Scientist: The target is acyl carrier protein from Lysobacter: MSETTAYDTLVEVFRDELAIDPARVHPGASLIGELGFDSIAFAIGLVSIEEKLGVTLRQEELIVCKTVGDVARLIEQTRDRVAAAGPALPAASAVPAQ

The starting minibinder is: SMTREEEAEQLRRDLDRARRALVEFARRLRLSEEKAERIARILVRFFRGEARRAGILSEEEIEAILEEAFEPLMRSARRMIARVAAQ

The predicted pose of the binder on its target:
């Protein structure tokens, strides 16, 4: 399941960048209620996820996530959205044909 | 209910807390200046959104407070980054 790689990377980010005990992390864990996320943790998490996973997340999409699983799904949805759009980018035809 | 002055002061307190946290992360995680600046910009976006949703301050007041806070945020982070690099 492709979900496994995004989730495993999230656990690493939470451990390494946010100092969250990995034993507290599971897909149903509440970001705010159980893991103590605030605006600062969301900002650090956003930057760290983008750097580690190469995915540009929208801040407003991340802030409505309630659980760790919600974030993992957002990452996968964003990857799917970028993958679907990437082959259509005009980079291969940067010079107009006229 | 909060007055305009109380909401502005709350926003300033939140931004000062964010500044201290960014400094601590810069020290602990040995942040680059580039990463610290990206985090700072995202923090400003979060607080702008929160202030807008509260609906108490005008857009002009919100932007003035955020602009006032950004330079101290970056100066503090850059100072810590330089300190860590010198060790």
């Amino acid at each position: 399941m492709s979900e496994t790689t995004a989730y495993d990377t999230l656990v690493e980010v939470f451990r390494d960048e946010l100092a969250i005990d990995p034993a507290r992390v599971h897909p149903g864990a509440s970001l705010i209620g159980e893991l103590g996320f605030d605006s600062i943790a969301f900002a650090i998490g956003l930057v760290s996820i983008e750097e580690k996973l190469g995915v540009t997340l929208r801040q407003e999409e991340l802030i409505v996530c309630k659980t760790v699983g919600d974030v993992a799904r957002l990452i996968e949805q964003t990857r799917d959205r970028v993958a679907a759009a990437g082959p259509a980018l005009p980079a291969a035809s940067a010079v107009p044909a006229q | 209910s909060m007055t305009r002055e109380e909401e502005a002061e709350q926003l300033r307190r939140d931004l000062d807390r964010a500044r201290r946290a960014l400094v601590e992360f810069a020290r602990r995680l040995r942040l680059s200046e580039e990463k610290a600046e990206r985090i700072a910009r995202i923090l400003v976006r979060f607080f702008r959104g929160e202030a807008r949703r509260a609906g108490i301050l005008s857009e002009e007041e919100i932007e003035a407070i955020l602009e006032e806070a950004f330079e101290p945020l970056m100066r503090s982070a850059r100072r810590m980054i330089a300190r860590v690099a010198a060790q």

Every structure and binding outcome discussed here is computed, not measured.

The first step is Lys35→Tyr + Ile42→Asp. Binder Lys35 forms salt bridges with target Glu17 and Glu51, and binder Ile42 rests against target Ala43 and Leu46. What does the pair do to binding?

Colleague: It weakens predicted binding, and no reliable pose emerges. Losing a positive charge and putting a negative one beside nonpolar residues could both hurt. The start remains the running best.

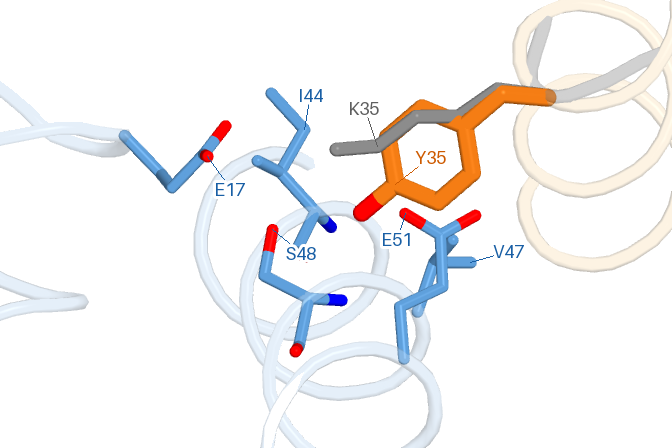
Lys35→Tyr on the earlier pose, with the old side chain gray, the new one orange, and target residues, including Glu17 and Glu51, blue. Each close-up shows one of several predicted models, with close polar atoms joined by dashes; only those that persist from model to model count as bonds in the text.

Scientist: Binder Arg38 pairs with target Glu50 and Glu51, and binder Arg45 hydrogen-bonds to target Gln59. Is Arg38→Met + Arg45→Tyr worse at binding than the running best?

Colleague: Yes, it's predicted to be worse, with an uncertain placement. Methionine cannot form salt bridges, which may matter, but the two effects aren't separated.

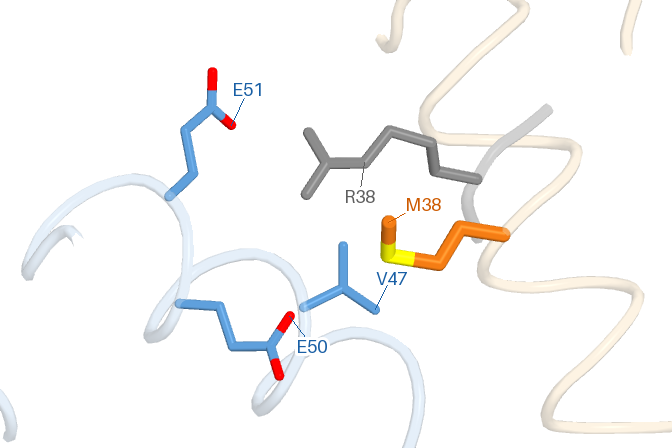
Arg38→Met beside target Val47, Glu50 and Glu51.

Scientist: Binder Arg28 grazes target Glu17, Leu18 and Ala19, near the salt bridges of binder Lys35. In which direction does Arg28→Lys + Lys35→His push binding?

Colleague: Downward, in the prediction, leaving no dependable contacts to inspect. Histidine is mostly uncharged at neutral pH, so it probably suits the glutamates less well.

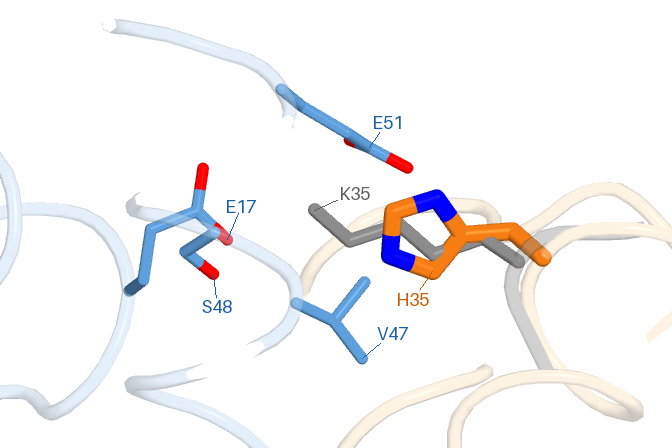
Lys35→His on the earlier pose, near target Glu17 and Glu51.

Scientist: Arg45→Ala removes the side chain that hydrogen-bonds to target Gln59. Would that variant lose its grip?

Colleague: No, its predicted grip tightens greatly, making it the running best. Ala45 only brushes target Gln59, Leu62 and Ile63, but the binder shifts. Its Asp14, Ala21 and Phe25 gain contacts with target Leu35, Gly36 and Phe37, while its Lys35 loses the bridge to Glu51. Shedding a long side chain may let the helices settle better.

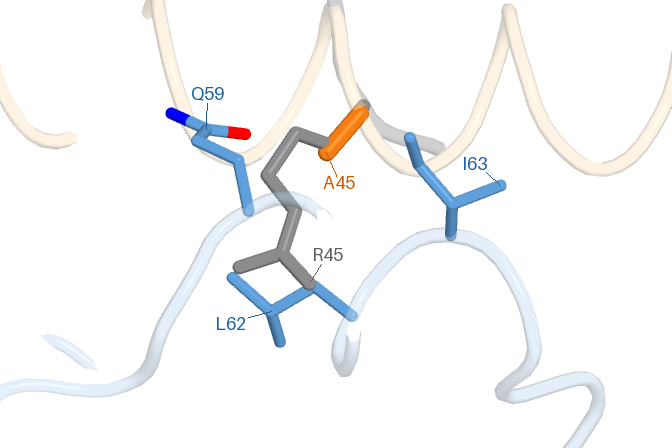
Arg45→Ala near target Gln59, Leu62 and Ile63, with the old binder laid onto the new pose.

Scientist: In the binder's first helix, Ala21 now meets target Gly36 and Ile40, and Phe25 meets target Phe37, Ile40 and Ile44. What does Ala21→Gly + Phe25→Ala do?

Colleague: It strengthens modelled binding, and both replacements carry forward. The smaller residues hardly reach the target, yet the pose shifts again. Binder Lys35 regains its bridge to target Glu51, and binder Arg28 hydrogen-bonds to the backbone of target Glu17. Those polar contacts may outweigh the lost packing.

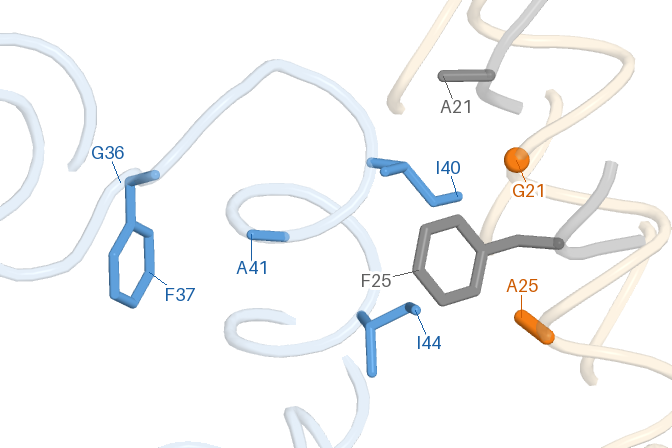
Ala21→Gly + Phe25→Ala beside target Gly36, Phe37, Ile40 and Ile44.

Scientist: Binder Ala54 has no consistent contact with the target. Does Ala54→Gln bind worse than the running best?

Colleague: No, they're predicted to be comparable. Glutamine finds no lasting partner either, which probably explains it. Alanine stays.

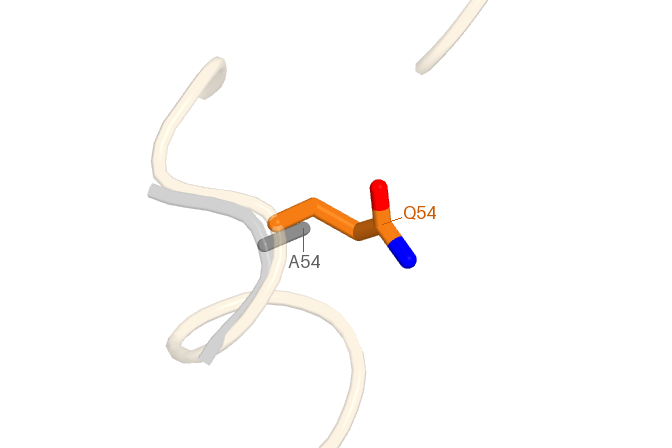
Ala54→Gln, with no target residue close enough to draw.

Scientist: In the binder's second helix, Ile39 touches target Val47, and Leu43 touches target Ser39, Ile40 and Ala43. Which way does Ile39→Trp + Leu43→Pro push binding?

Colleague: Sharply downward in the prediction, with no trustworthy pose. Proline tends to break helices and tryptophan may be too bulky here, so either could be responsible.

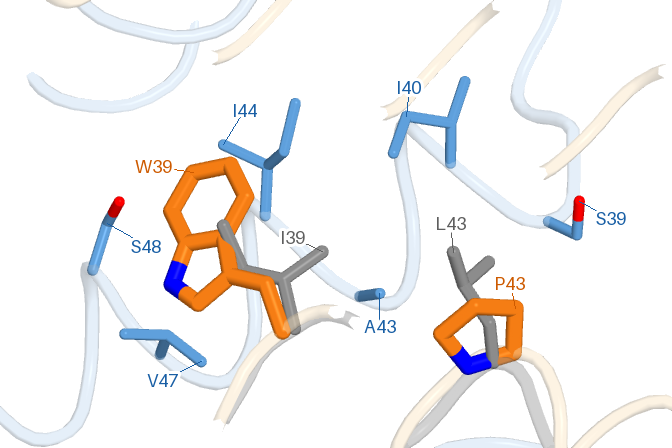
Ile39→Trp + Leu43→Pro on the earlier pose, near target Ser39, Ile40, Ala43 and Val47.

Scientist: Binder Arg38 lies against target Val47 and bridges to Glu50 and Glu51. Would Arg38→Glu loosen the grip?

Colleague: Yes, the expected grip is far looser. Glutamate still touches Val47, but the salt bridges vanish and its negative charge sits near target Glu50. Attraction has probably become repulsion.

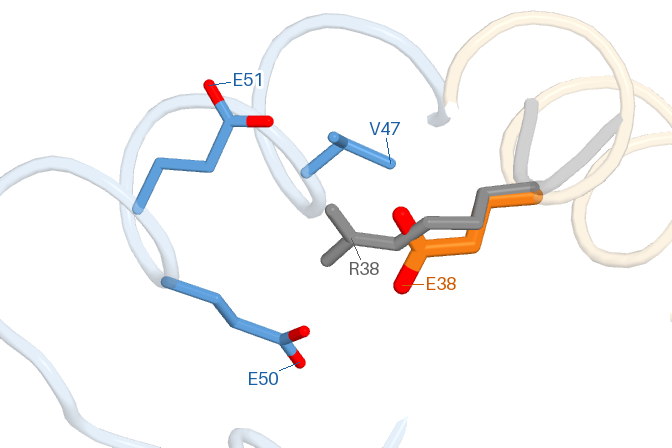
Arg38→Glu beside target Val47, Glu50 and Glu51.

Scientist: Binder Arg28 hydrogen-bonds to the backbone of target Glu17. What does Arg28→Met do to binding?

Colleague: It weakens predicted binding. Methionine makes no stable contact, and the pose shifts, costing binder Arg38 its bridge to target Glu51, though other contacts form. The backbone bond may help hold the binder in position.

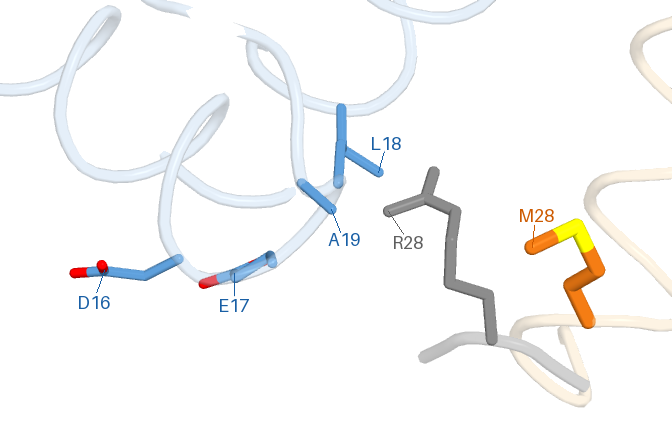
Arg28→Met near target Asp16, Glu17, Leu18 and Ala19.

Scientist: Binder Ile42 contacts target Phe42, Ala43 and Leu46, while binder Leu43 covers target Ser39, Ile40 and Ala43. Is Ile42→Asn + Leu43→Phe worse than the running best?

Colleague: Yes, its computed binding is far worse. Asn42 keeps a backbone hydrogen bond to target Gln59 but loses target Phe42, and the new phenylalanine loses target Ser39. A polar amide may suit this nonpolar patch poorly, or the ring may fit less well than leucine.

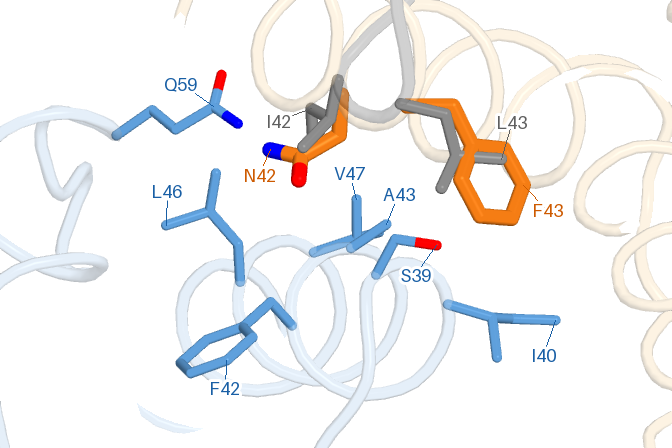
Ile42→Asn + Leu43→Phe beside target Ser39, Ile40, Phe42, Ala43 and Leu46.

Scientist: Binder Lys35 lies along target Val47 and bridges Glu17 and Glu51. In which direction does Lys35→Gln push binding?

Colleague: Downward, as modelled. Glutamine hydrogen-bonds to Glu51, but both salt bridges go. The binder shifts, and its Arg28 and Arg38 lose their bonds to target Glu17 and Glu51, respectively. A neutral group seems a poor substitute between two acids.

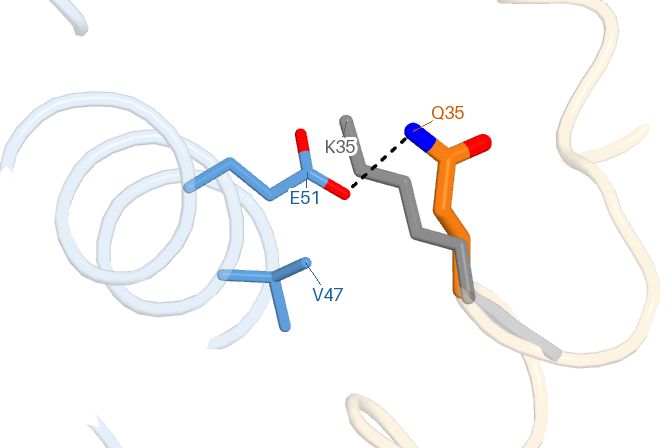
Lys35→Gln near target Val47 and Glu51, with the old binder laid onto the new pose.

Scientist: Would Lys35→Ser, replacing that same bridging lysine, cost the binder its grip?

Colleague: Its predicted grip loosens greatly. Serine also hydrogen-bonds to target Glu51, but binder Arg28 loses its bond to target Glu17, and binder Phe46 leaves target Ile63. Lacking length as well as charge may explain the larger drop.

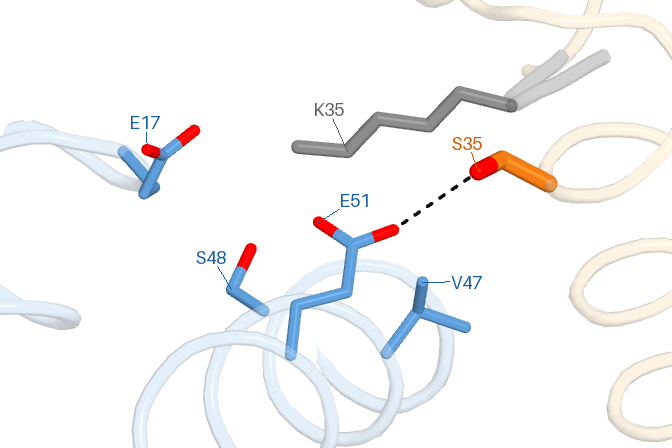
Lys35→Ser beside target Glu17, Val47, Ser48 and Glu51.

Scientist: Binder Leu29 touches target Glu17, and binder Ile39 touches target Val47. What does Leu29→Ala + Ile39→Val do?

Colleague: It weakens computed binding. Yet Ala29 still touches Glu17, Val39 meets target Ala43, Ile44 and Val47, and binder Lys35 gains a hydrogen bond to target Ser48. The contacts don't account for the decline.

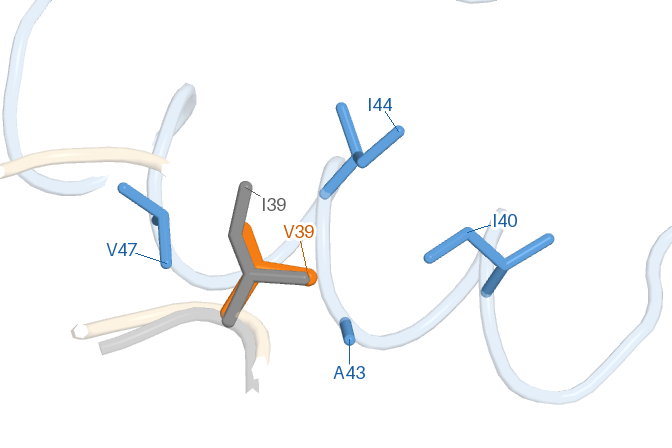
Ile39→Val beside target Ile40, Ala43, Ile44 and Val47.

Scientist: Arg38→Phe replaces the arginine that meets target Val47, Glu50 and Glu51. Is it worse than the running best?

Colleague: Yes, predicted binding is far worse, and the pose is unreliable. With the glutamate result, this suggests that the position needs positive charge, since even a neutral side chain is costly.

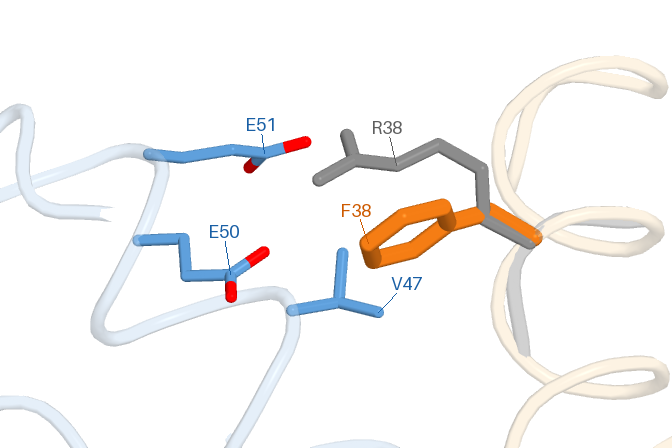
Arg38→Phe on the earlier pose, near target Val47, Glu50 and Glu51.

Scientist: Binder Leu29 rests on target Glu17, and binder Phe46 sits among target Ser39, Phe42 and Ile63. Where does Leu29→His + Phe46→Ser push binding?

Colleague: Steeply downward, by prediction. His29 gains hydrogen bonds to Glu17 while binder Arg28 loses its own, and Ser46 merely skims target Ser39 and Gln59. Losing the ring's packing is a plausible cause, though this step doesn't isolate it.

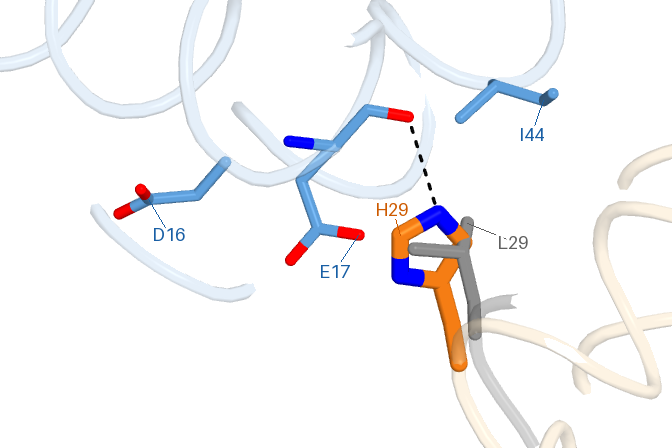
Leu29→His near target Asp16, Glu17 and Ile44.

Scientist: Binder Leu22 scarcely reaches target Ile40, and binder Ile42 contacts target Phe42, Ala43 and Leu46, with a backbone bond to Gln59. Would Leu22→Phe + Ile42→Ala lose grip?

Colleague: No, its predicted grip tightens, and it becomes the running best. Phe22 settles against Ile40. Ala42 keeps only target Ala43, but binder Ile39 gains target Ala43 and Ile44. The ring may fill a gap while alanine lets its helix sit closer, though neither earns the credit alone.

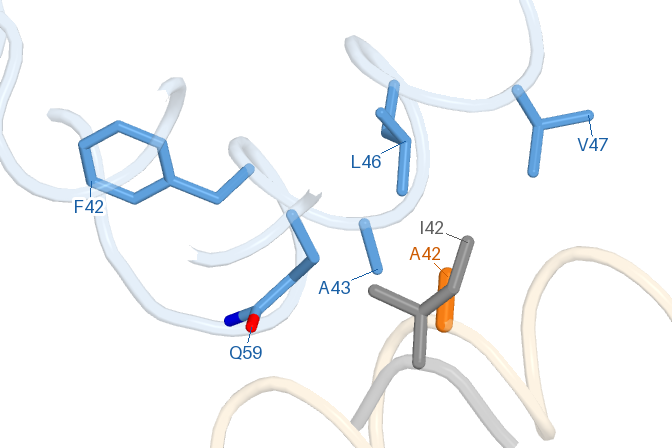
Ile42→Ala beside target Phe42, Ala43, Leu46 and Gln59.

Scientist: Which design is best overall?

Colleague: That one, predicted to bind far better than the start. It carries Ala21→Gly + Leu22→Phe + Phe25→Ala + Ile42→Ala + Arg45→Ala, and its sequence is: SMTREEEAEQLRRDLDRARRGFVEAARRLRLSEEKAERIARALVAFFRGEARRAGILSEEEIEAILEEAFEPLMRSARRMIARVAAQ

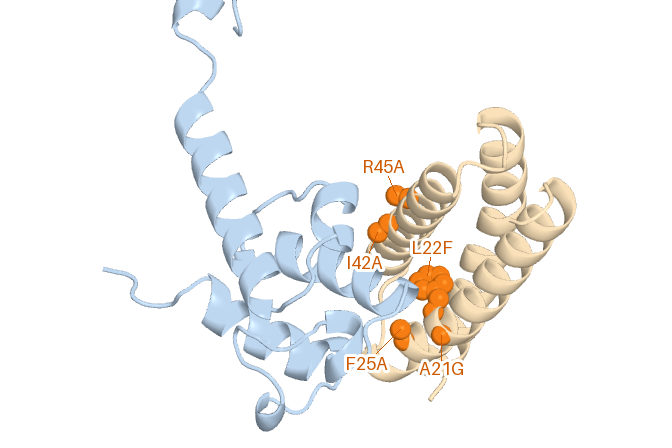
The final complex, with the target pale blue, the binder pale orange, and side chains that differ from the start as orange spheres.

Scientist: What does this target want from a binder?

Colleague: The predictions favor long, positive side chains facing its glutamates. In the final design, binder Lys35 bridges target Glu17 and Glu51, binder Arg38 bridges Glu51, and binder Arg28 bonds to the Glu17 backbone.

They also favor nonpolar packing alongside those charges: binder Phe22 on target Ile40, Leu29 on target Glu17 and Ile44, Ile39 on target Ala43, Ile44 and Val47, Leu43 on target Ser39, Ile40 and Ala43, and Phe46 against target Phe42 and Ile63. Small residues are favored at binder positions 21, 25, 42 and 45, though only alanine at 45 is tested alone.

They argue against neutral replacements at binder positions 28, 35 and 38, and against an acid at 38. Less certainly, because the evidence comes from pairs, they disfavor polar residues at 42 and 46, tryptophan or valine at 39, and proline or phenylalanine at 43.